How can a nanobody hold a site that mixes aromatic rings with charges? On this YjfA family protein from Fictibacillus, tyrosine-rich strands and neighbouring loops offer flat surfaces for packing, while a glutamate, an arginine and a glutamine call for polar partners. Binding is judged here by scoring predicted structures, so every contact and outcome is computed, not measured.

The target: MRWSTGCSKDARTVRSVDIVCEETDLVRGEVYIRHSNKCHASWAQVYFGFPLEKGETGNAEIRQFDSHKIFMRLYDCASPGGNGKVSPGQLSCYSAMVNNPAGNYARAQGVWSKNGIYFWGFGNTSYY

The starting nanobody: EVQLVESGGGLVQAGGSLRLSCVASGIDDWLHNLAWYRQPPGNERDWVATIGKTITHYADSVKGRFTVSRDNAKNTLYLQMNSLEPEDTATYYCWDIINDIWGQGTLVTVSS

Co-folded model of the target and the binder:
Amino acid sequence: MRWSTGCSKDARTVRSVDIVCEETDLVRGEVYIRHSNKCHASWAQVYFGFPLEKGETGNAEIRQFDSHKIFMRLYDCASPGGNGKVSPGQLSCYSAMVNNPAGNYARAQGVWSKNGIYFWGFGNTSYY
Amino acid sequence: EVQLVESGGGLVQAGGSLRLSCVASGIDDWLHNLAWYRQPPGNERDWVATIGKTITHYADSVKGRFTVSRDNAKNTLYLQMNSLEPEDTATYYCWDIINDIWGQGTLVTVSS
């Protein structure tokens, strides 16, 4: 669950990587793990350097893991609690939150695509 | 808590220049995902420029006339606007994209 006014107040960026287009190796944006110590919660957020153009879509995915790094769940910008995938004209989106207290882990993935399924870009963080 | 305060707006004749400031406060580290937007009277907010870590991007309508710069010591983002046109008349906003925080805006009016 995400409480944008409560949990976002103490949020920090704890991981950051570039979203790299697979065909060109060019950087299109970045993906972040955002974390609130108050809420013991993490979420993914993407930022693209300029508004997405026609045919482009962006997404942020957060994956939750237990203390043994066993996958528990995945949320993205389109999940309830996110603000929707990045559409043309937009710069950013954020996923729903996962619980991430001490001893648990999360990873984020940023996703870019162009012209449907023909072109892809990704950024993958380490565990937090 | 992050706060953004714009200043430097005013009335200027076409062809003139203004420099806007956006002062960020309540930040432990320097923001590098800031954007300038503007809202012309009676219209929606339009993207003007985005400042990243290494590269700044500009809307086509302002390229070559507007320049973004920053002063890290003062946590201040600047928008230098040259060769102003009446179509540049708008309220200019600074936006922290990651925290989703907007400033209050500063009005720029460009007269013929």

Residues are numbered sequentially along each chain, not by an antibody scheme. Every mutation is in the nanobody, and each step builds on the best design so far and is compared with it.

Problem. What does leucine in place of His57, in CDR2, do?

Solution. The variant scores far below the start. The histidine lies against the target's Gly49 and Phe50, whereas with leucine no reliable complex is predicted. A flat ring may suit this loop better than a branched chain.

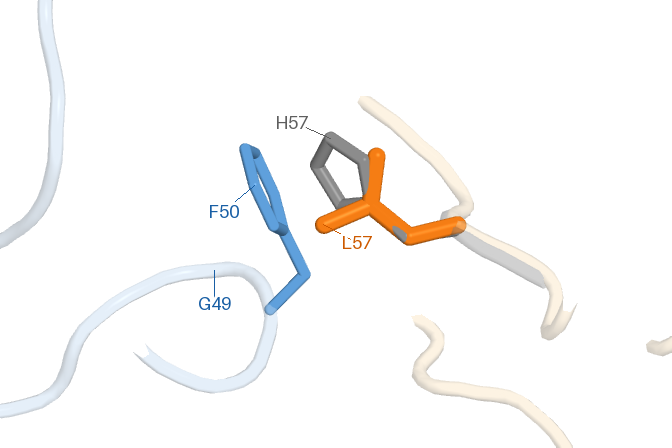
Leucine in place of His57, overlaid on the earlier pose near target Gly49 and Phe50, with the old side chain gray, the new orange and the target blue. Each close-up shows one of several predicted models, with close polar atoms joined by dashes; some don't hold up in repeat predictions, and the text doesn't count them.

Problem. How do valine in place of Gly52 and histidine in place of Ile55, both in CDR2, fare?

Solution. They are far inferior by the score. Gly52 only grazes the target's Tyr47, and Ile55 has no lasting contact. The variant's placement is uncertain, and this step cannot separate the mutations.

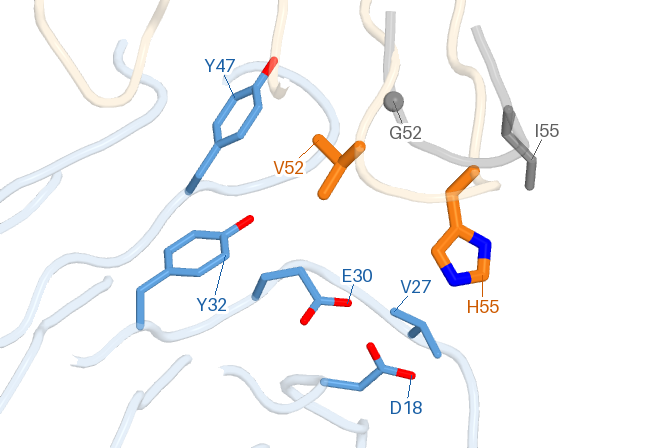
Valine in place of Gly52 and histidine in place of Ile55, with target Glu30, Tyr32 and Tyr47.

Problem. What follows from glutamate in place of Asp29 in CDR1, tyrosine in place of His57 and leucine in place of Ile98 in CDR3?

Solution. The score is essentially unchanged, and the start is retained. Neither acid at 29 engages the target, and tyrosine takes over histidine's contacts. Leucine keeps isoleucine's hold on target Tyr32 and Gln45 but gives up Arg34.

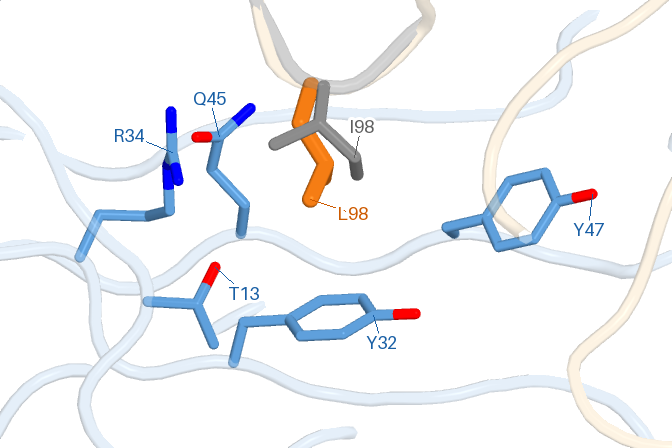
Leucine in place of Ile98, with target Tyr32, Arg34 and Gln45.

Problem. What about valine in place of Gly52 alone?

Solution. Predicted binding is weaker, and no dependable pose emerges. Valine branches right beside the backbone and may crowd the spot next to the target's Tyr47.

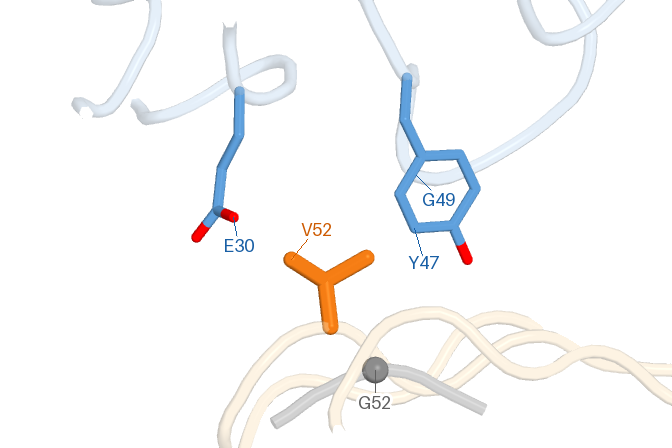
Valine in place of Gly52, with target Glu30, Tyr47 and Gly49.

Problem. And leucine in place of Ile98 alone?

Solution. This scores above the start and becomes the best design so far. Leucine rests against target Tyr32 and Gln45 and preserves the backbone hydrogen bond to Gln45. Contact with Arg34 is lost, so the contacts do not explain the gain. The other mutations that accompanied this leucine earlier apparently offset its benefit.

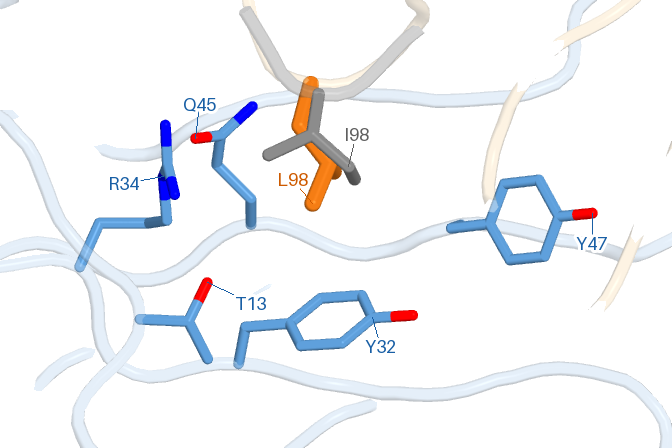
Leucine in place of Ile98, with target Tyr32, Arg34, Gln45 and Tyr47.

Problem. What happens with serine in place of Thr50 in CDR2, plus tyrosine in place of Leu98 and tryptophan in place of Asn99 in CDR3?

Solution. The design is predicted to bind far more weakly, and its pose is unreliable. Thr50 had touched target Tyr47 and hydrogen-bonded to the Gly49 backbone, while Asn99 had bonded to target Arg34. Losing threonine's methyl group or forcing in large rings could each be responsible.

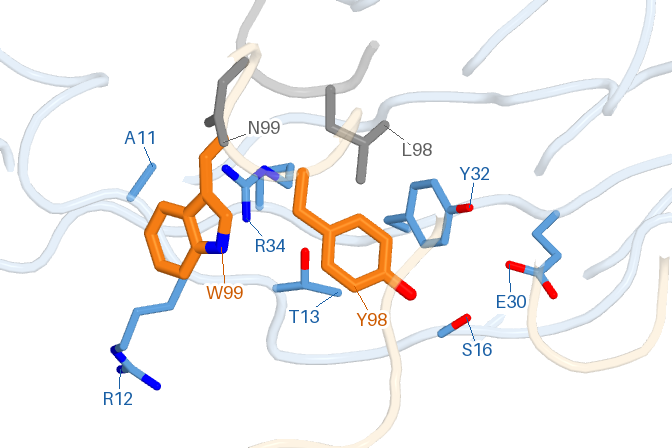
Tyrosine in place of Leu98 and tryptophan in place of Asn99, with target Thr13, Tyr32 and Arg34.

Problem. How does the design respond to valine in place of Gly52, tyrosine in place of His57 and aspartate in place of Leu98?

Solution. It scores far below the best design so far. With no trustworthy complex, the new contacts cannot be read. Valine was harmful alone, so the result says little about tyrosine or aspartate.

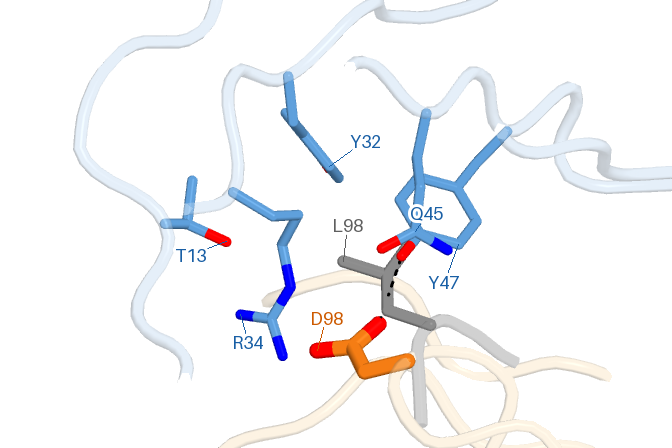
Aspartate in place of Leu98, with target Tyr32, Arg34 and Gln45.

Problem. What comes of serine in place of Asn33 in CDR1, alanine in place of Gly52 and proline in place of Trp95 in CDR3?

Solution. The score drops steeply, and the binding mode is unresolved. Asn33 had hydrogen-bonded to target Tyr32 and touched Tyr47. Trp95 only brushed target Leu91, but proline there could distort the base of CDR3.

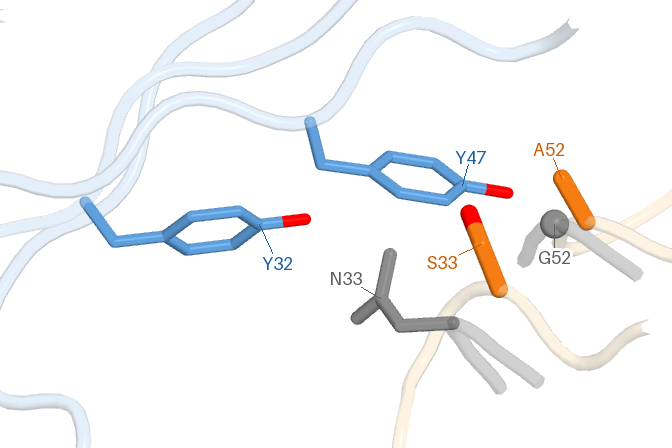
Serine in place of Asn33 and alanine in place of Gly52, overlaid on the earlier pose near target Tyr32 and Tyr47.

Problem. What is the effect of aspartate in place of His57?

Solution. It is inferior by the score. Aspartate still reaches target Phe50 but loses Gly49. New hydrogen bonds from the nanobody's Lys53 and Thr54 to target Ser16, Asp18 and Glu30 do not compensate, suggesting that covering this loop matters more.

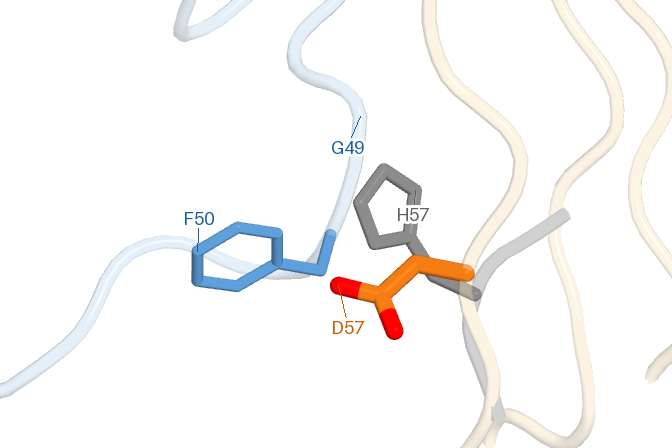
Aspartate in place of His57, with target Gly49 and Phe50.

Problem. How do proline in place of Leu98 and histidine in place of Asn99 compare?

Solution. They score far lower, without a credible pose. Proline restricts the backbone where Leu98 bonded to target Gln45, and histidine may not reproduce asparagine's bond to target Arg34. Either could be the cause.

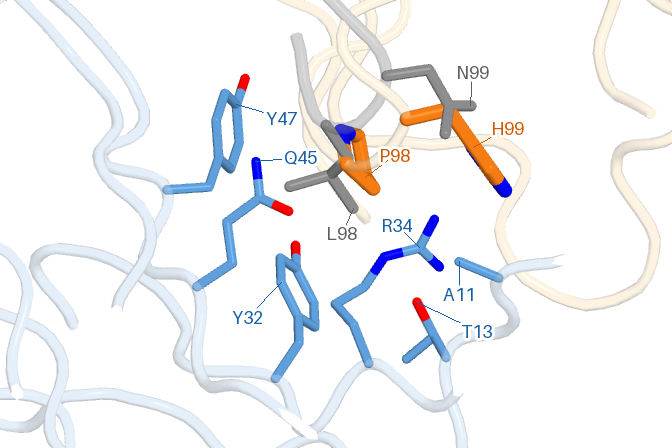
Proline in place of Leu98 and histidine in place of Asn99, with target Tyr32, Arg34 and Gln45.

Problem. What do glutamine in place of Gly52 and phenylalanine in place of Leu98 bring?

Solution. The pair is predicted to bind more weakly. Glutamine meets target Tyr47 and bonds to its backbone, so a long side chain can fit at 52. Phenylalanine contacts target Tyr32, Arg34 and Gln45, but the backbone bond to Gln45 shifts to the nanobody's Ile97. Its Asn99 loses target Arg34 and its Tyr37 loses target Leu91, which may outweigh the gains.

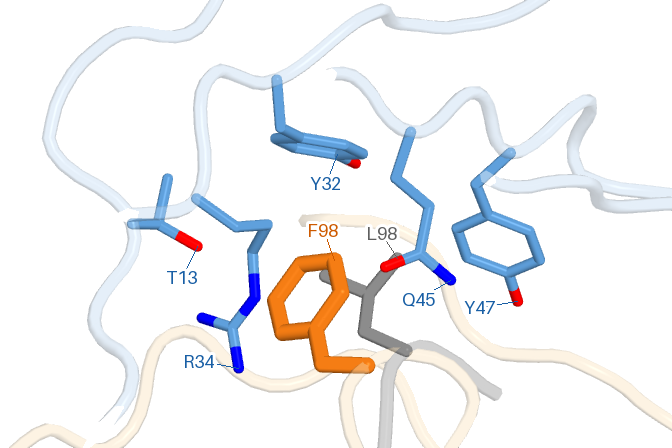
Phenylalanine in place of Leu98, with target Tyr32, Arg34 and Gln45.

Problem. What about histidine in place of Lys53 in CDR2, with threonine in place of Ile97 in CDR3?

Solution. The variant is far inferior by the score and cannot be placed with confidence. Lys53 had formed a salt bridge with target Glu30, and Ile97 had leaned on target Tyr47. Mostly neutral histidine and smaller, polar threonine probably fill those roles poorly.

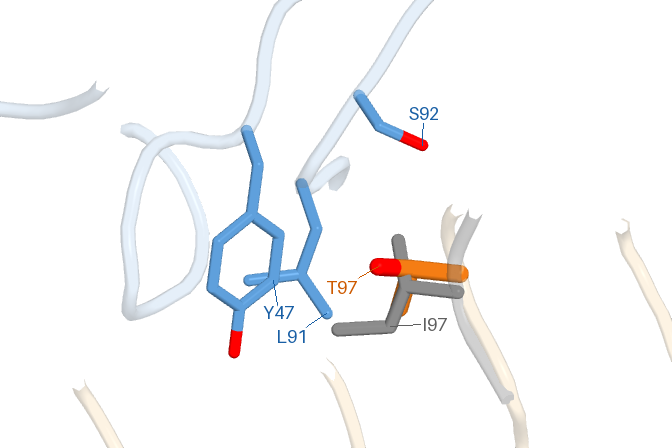
Threonine in place of Ile97, with target Tyr47, Leu91 and Ser92.

Problem. How do tyrosine in place of Lys53, phenylalanine in place of His57 and methionine in place of Ile97 fare?

Solution. Predicted binding is much weaker, with no settled pose. The charge facing target Glu30 disappears while the side chains against target Phe50 and Tyr47 change, so no single cause stands out.

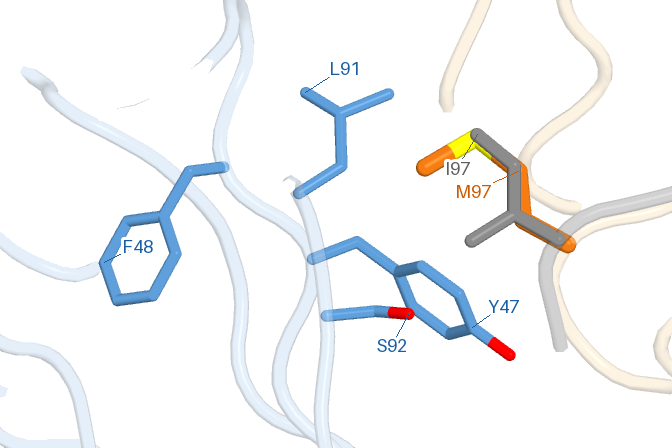
Methionine in place of Ile97, with target Tyr47, Phe48 and Leu91.

Problem. What does valine in place of His57 do?

Solution. It scores far below the best design so far. As with leucine, the pose becomes uncertain, reinforcing the inference that target Gly49 and Phe50 prefer a ring to a branched aliphatic chain.

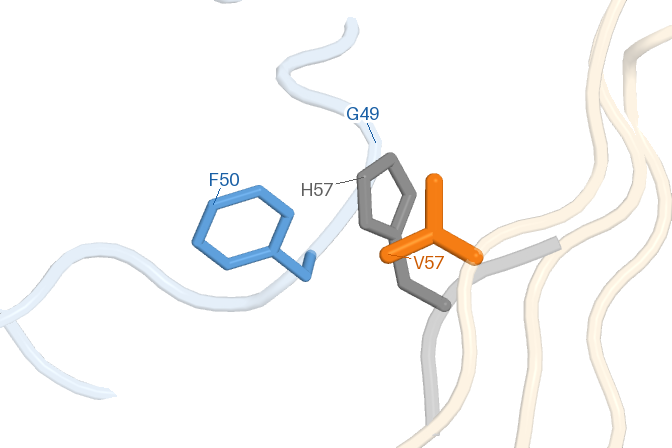
Valine in place of His57, with target Gly49 and Phe50.

Problem. What results from lysine in place of Gly52 and glycine in place of Lys53?

Solution. The pair is predicted to bind more tightly and is carried forward. The salt bridge to target Glu30 passes from position 53 to 52, where lysine also lies along target Tyr47. Gly53 makes no stable contact. Elsewhere, the nanobody's Glu1, Ile97 and Leu98 gain target Lys9, Leu91 and Arg34 respectively, while its Tyr37 and Thr50 lose target Leu91 and Tyr47. Combining charge pairing and packing in one side chain plausibly helps, though the mutations are not tested separately.

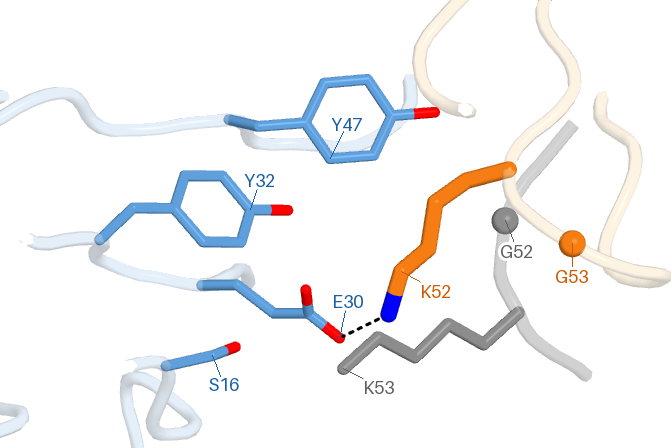
Lysine in place of Gly52 and glycine in place of Lys53, with target Glu30, Tyr32 and Tyr47.

Problem. What follows from threonine in place of Asp29 and phenylalanine in place of both Leu98 and Asn99?

Solution. The design scores lower. Position 29 stays out of contact. Phe98 keeps target Tyr32 and Arg34 but leaves Gln45, whose backbone partner becomes the nanobody's Ile97. Phe99 trades the hydrogen bond to target Arg34 for contact with Ser8, probably a poor exchange, and the nanobody's Glu1 loses target Lys9.

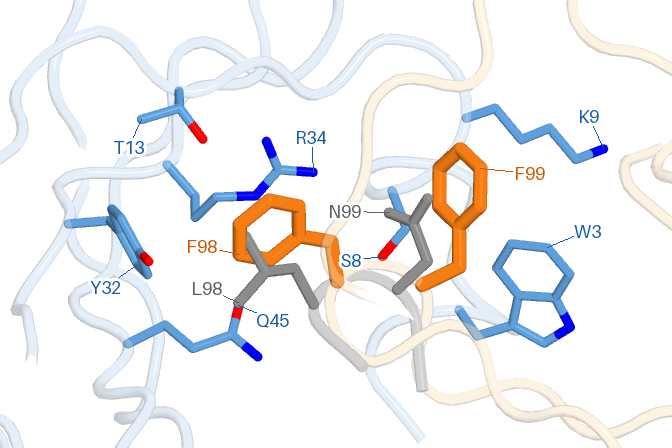
Phenylalanine in place of Leu98 and Asn99, with target Ser8, Tyr32, Arg34 and Gln45.

Problem. What does methionine in place of Ile97 do alone?

Solution. It is far inferior by the score. Methionine keeps target Tyr47, exchanges Leu91 for Ser92 and adds a backbone bond to Gln45. Isoleucine's compact shape may fit better, but these contacts hardly account for so large a loss.

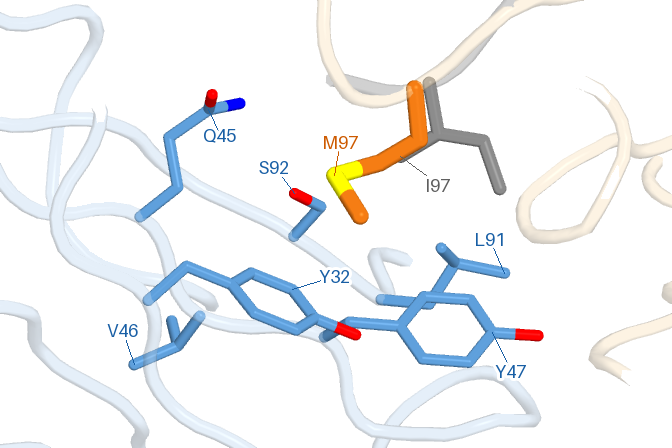
Methionine in place of Ile97, with target Gln45, Tyr47, Leu91 and Ser92.

Problem. What happens with alanine in place of Asn33, tyrosine in place of His57 and aspartate in place of Leu98?

Solution. The combination is superior by the score and becomes the best design so far. Ala33 keeps target Tyr47 but cannot hydrogen-bond to Tyr32, which now bonds to the nanobody's Asp98 and Lys52. Asp98 also bonds to target Arg34 through a backbone atom, and Tyr57 covers target Gly49 and Phe50. The nanobody's Ile97 and Asp100 gain hydrogen bonds to target Gln45 and Tyr94 respectively. This polar network may explain the gain, but no mutation can be credited alone. Tyr57 and Asp98 scored poorly alongside Val52, so their setting appears to matter.

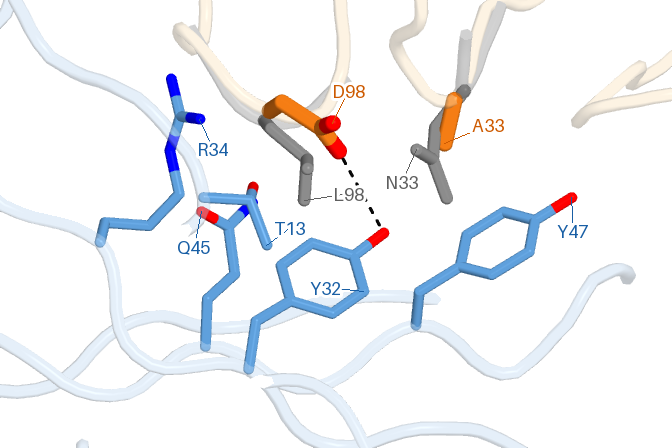
Aspartate in place of Leu98 and alanine in place of Asn33, with target Tyr32, Arg34 and Tyr47.

Problem. In this setting, what does methionine in place of Ile97 do?

Solution. It is predicted to bind far more weakly, and no convincing pose remains. Isoleucine had touched target Tyr47 and Leu91 while its backbone bonded to Gln45. A large loss in both settings suggests that shape matters here beyond hydrophobicity.

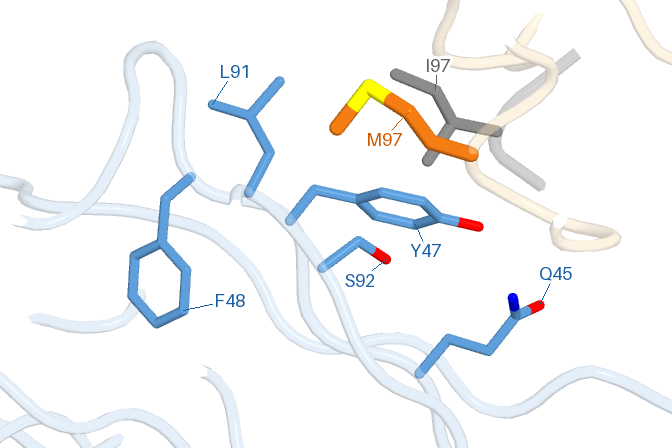
Methionine in place of Ile97, with target Gln45, Tyr47 and Leu91.

The best design overall carries Ala33, Lys52, Gly53, Tyr57 and Asp98. It scores far above the start, and its interface is predicted with confidence.

Its sequence: EVQLVESGGGLVQAGGSLRLSCVASGIDDWLHALAWYRQPPGNERDWVATIKGTITYYADSVKGRFTVSRDNAKNTLYLQMNSLEPEDTATYYCWDIDNDIWGQGTLVTVSS

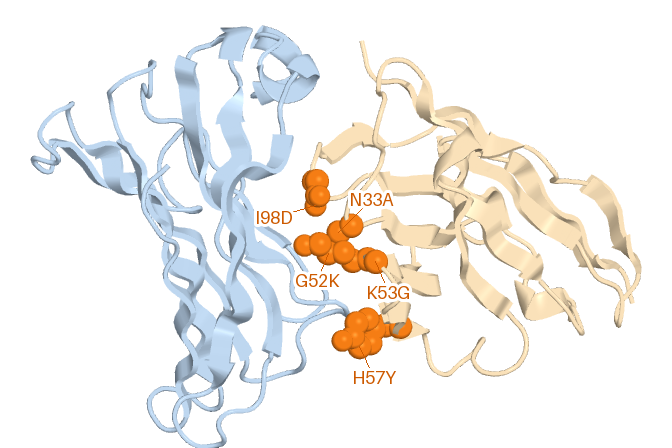
The final complex, with the target pale blue, the nanobody pale orange and side chains that differ from the start as orange spheres.

The predictions favor a binder that surrounds the target's Tyr47, here with Ala33, Thr50, Lys52 and Ile97, with isoleucine preferred at 97. They favor a positive charge facing target Glu30, best supplied by lysine at 52 beside glycine at 53. The target's Gly49 to Pro51 loop suits rings: histidine or tyrosine at binder position 57, alongside framework Trp47. Around target Tyr32, Arg34 and Tyr94, the best design uses small hydrogen-bonding side chains, Asp98, Asn99 and Asp100, though leucine also serves at 98.

The predictions disfavor valine at 52, methionine at 97, and leucine, valine or aspartate at 57. Large rings at 98 or 99, prolines in CDR3 and leaving target Glu30 without a lysine partner also look risky, although these appear only among combined mutations.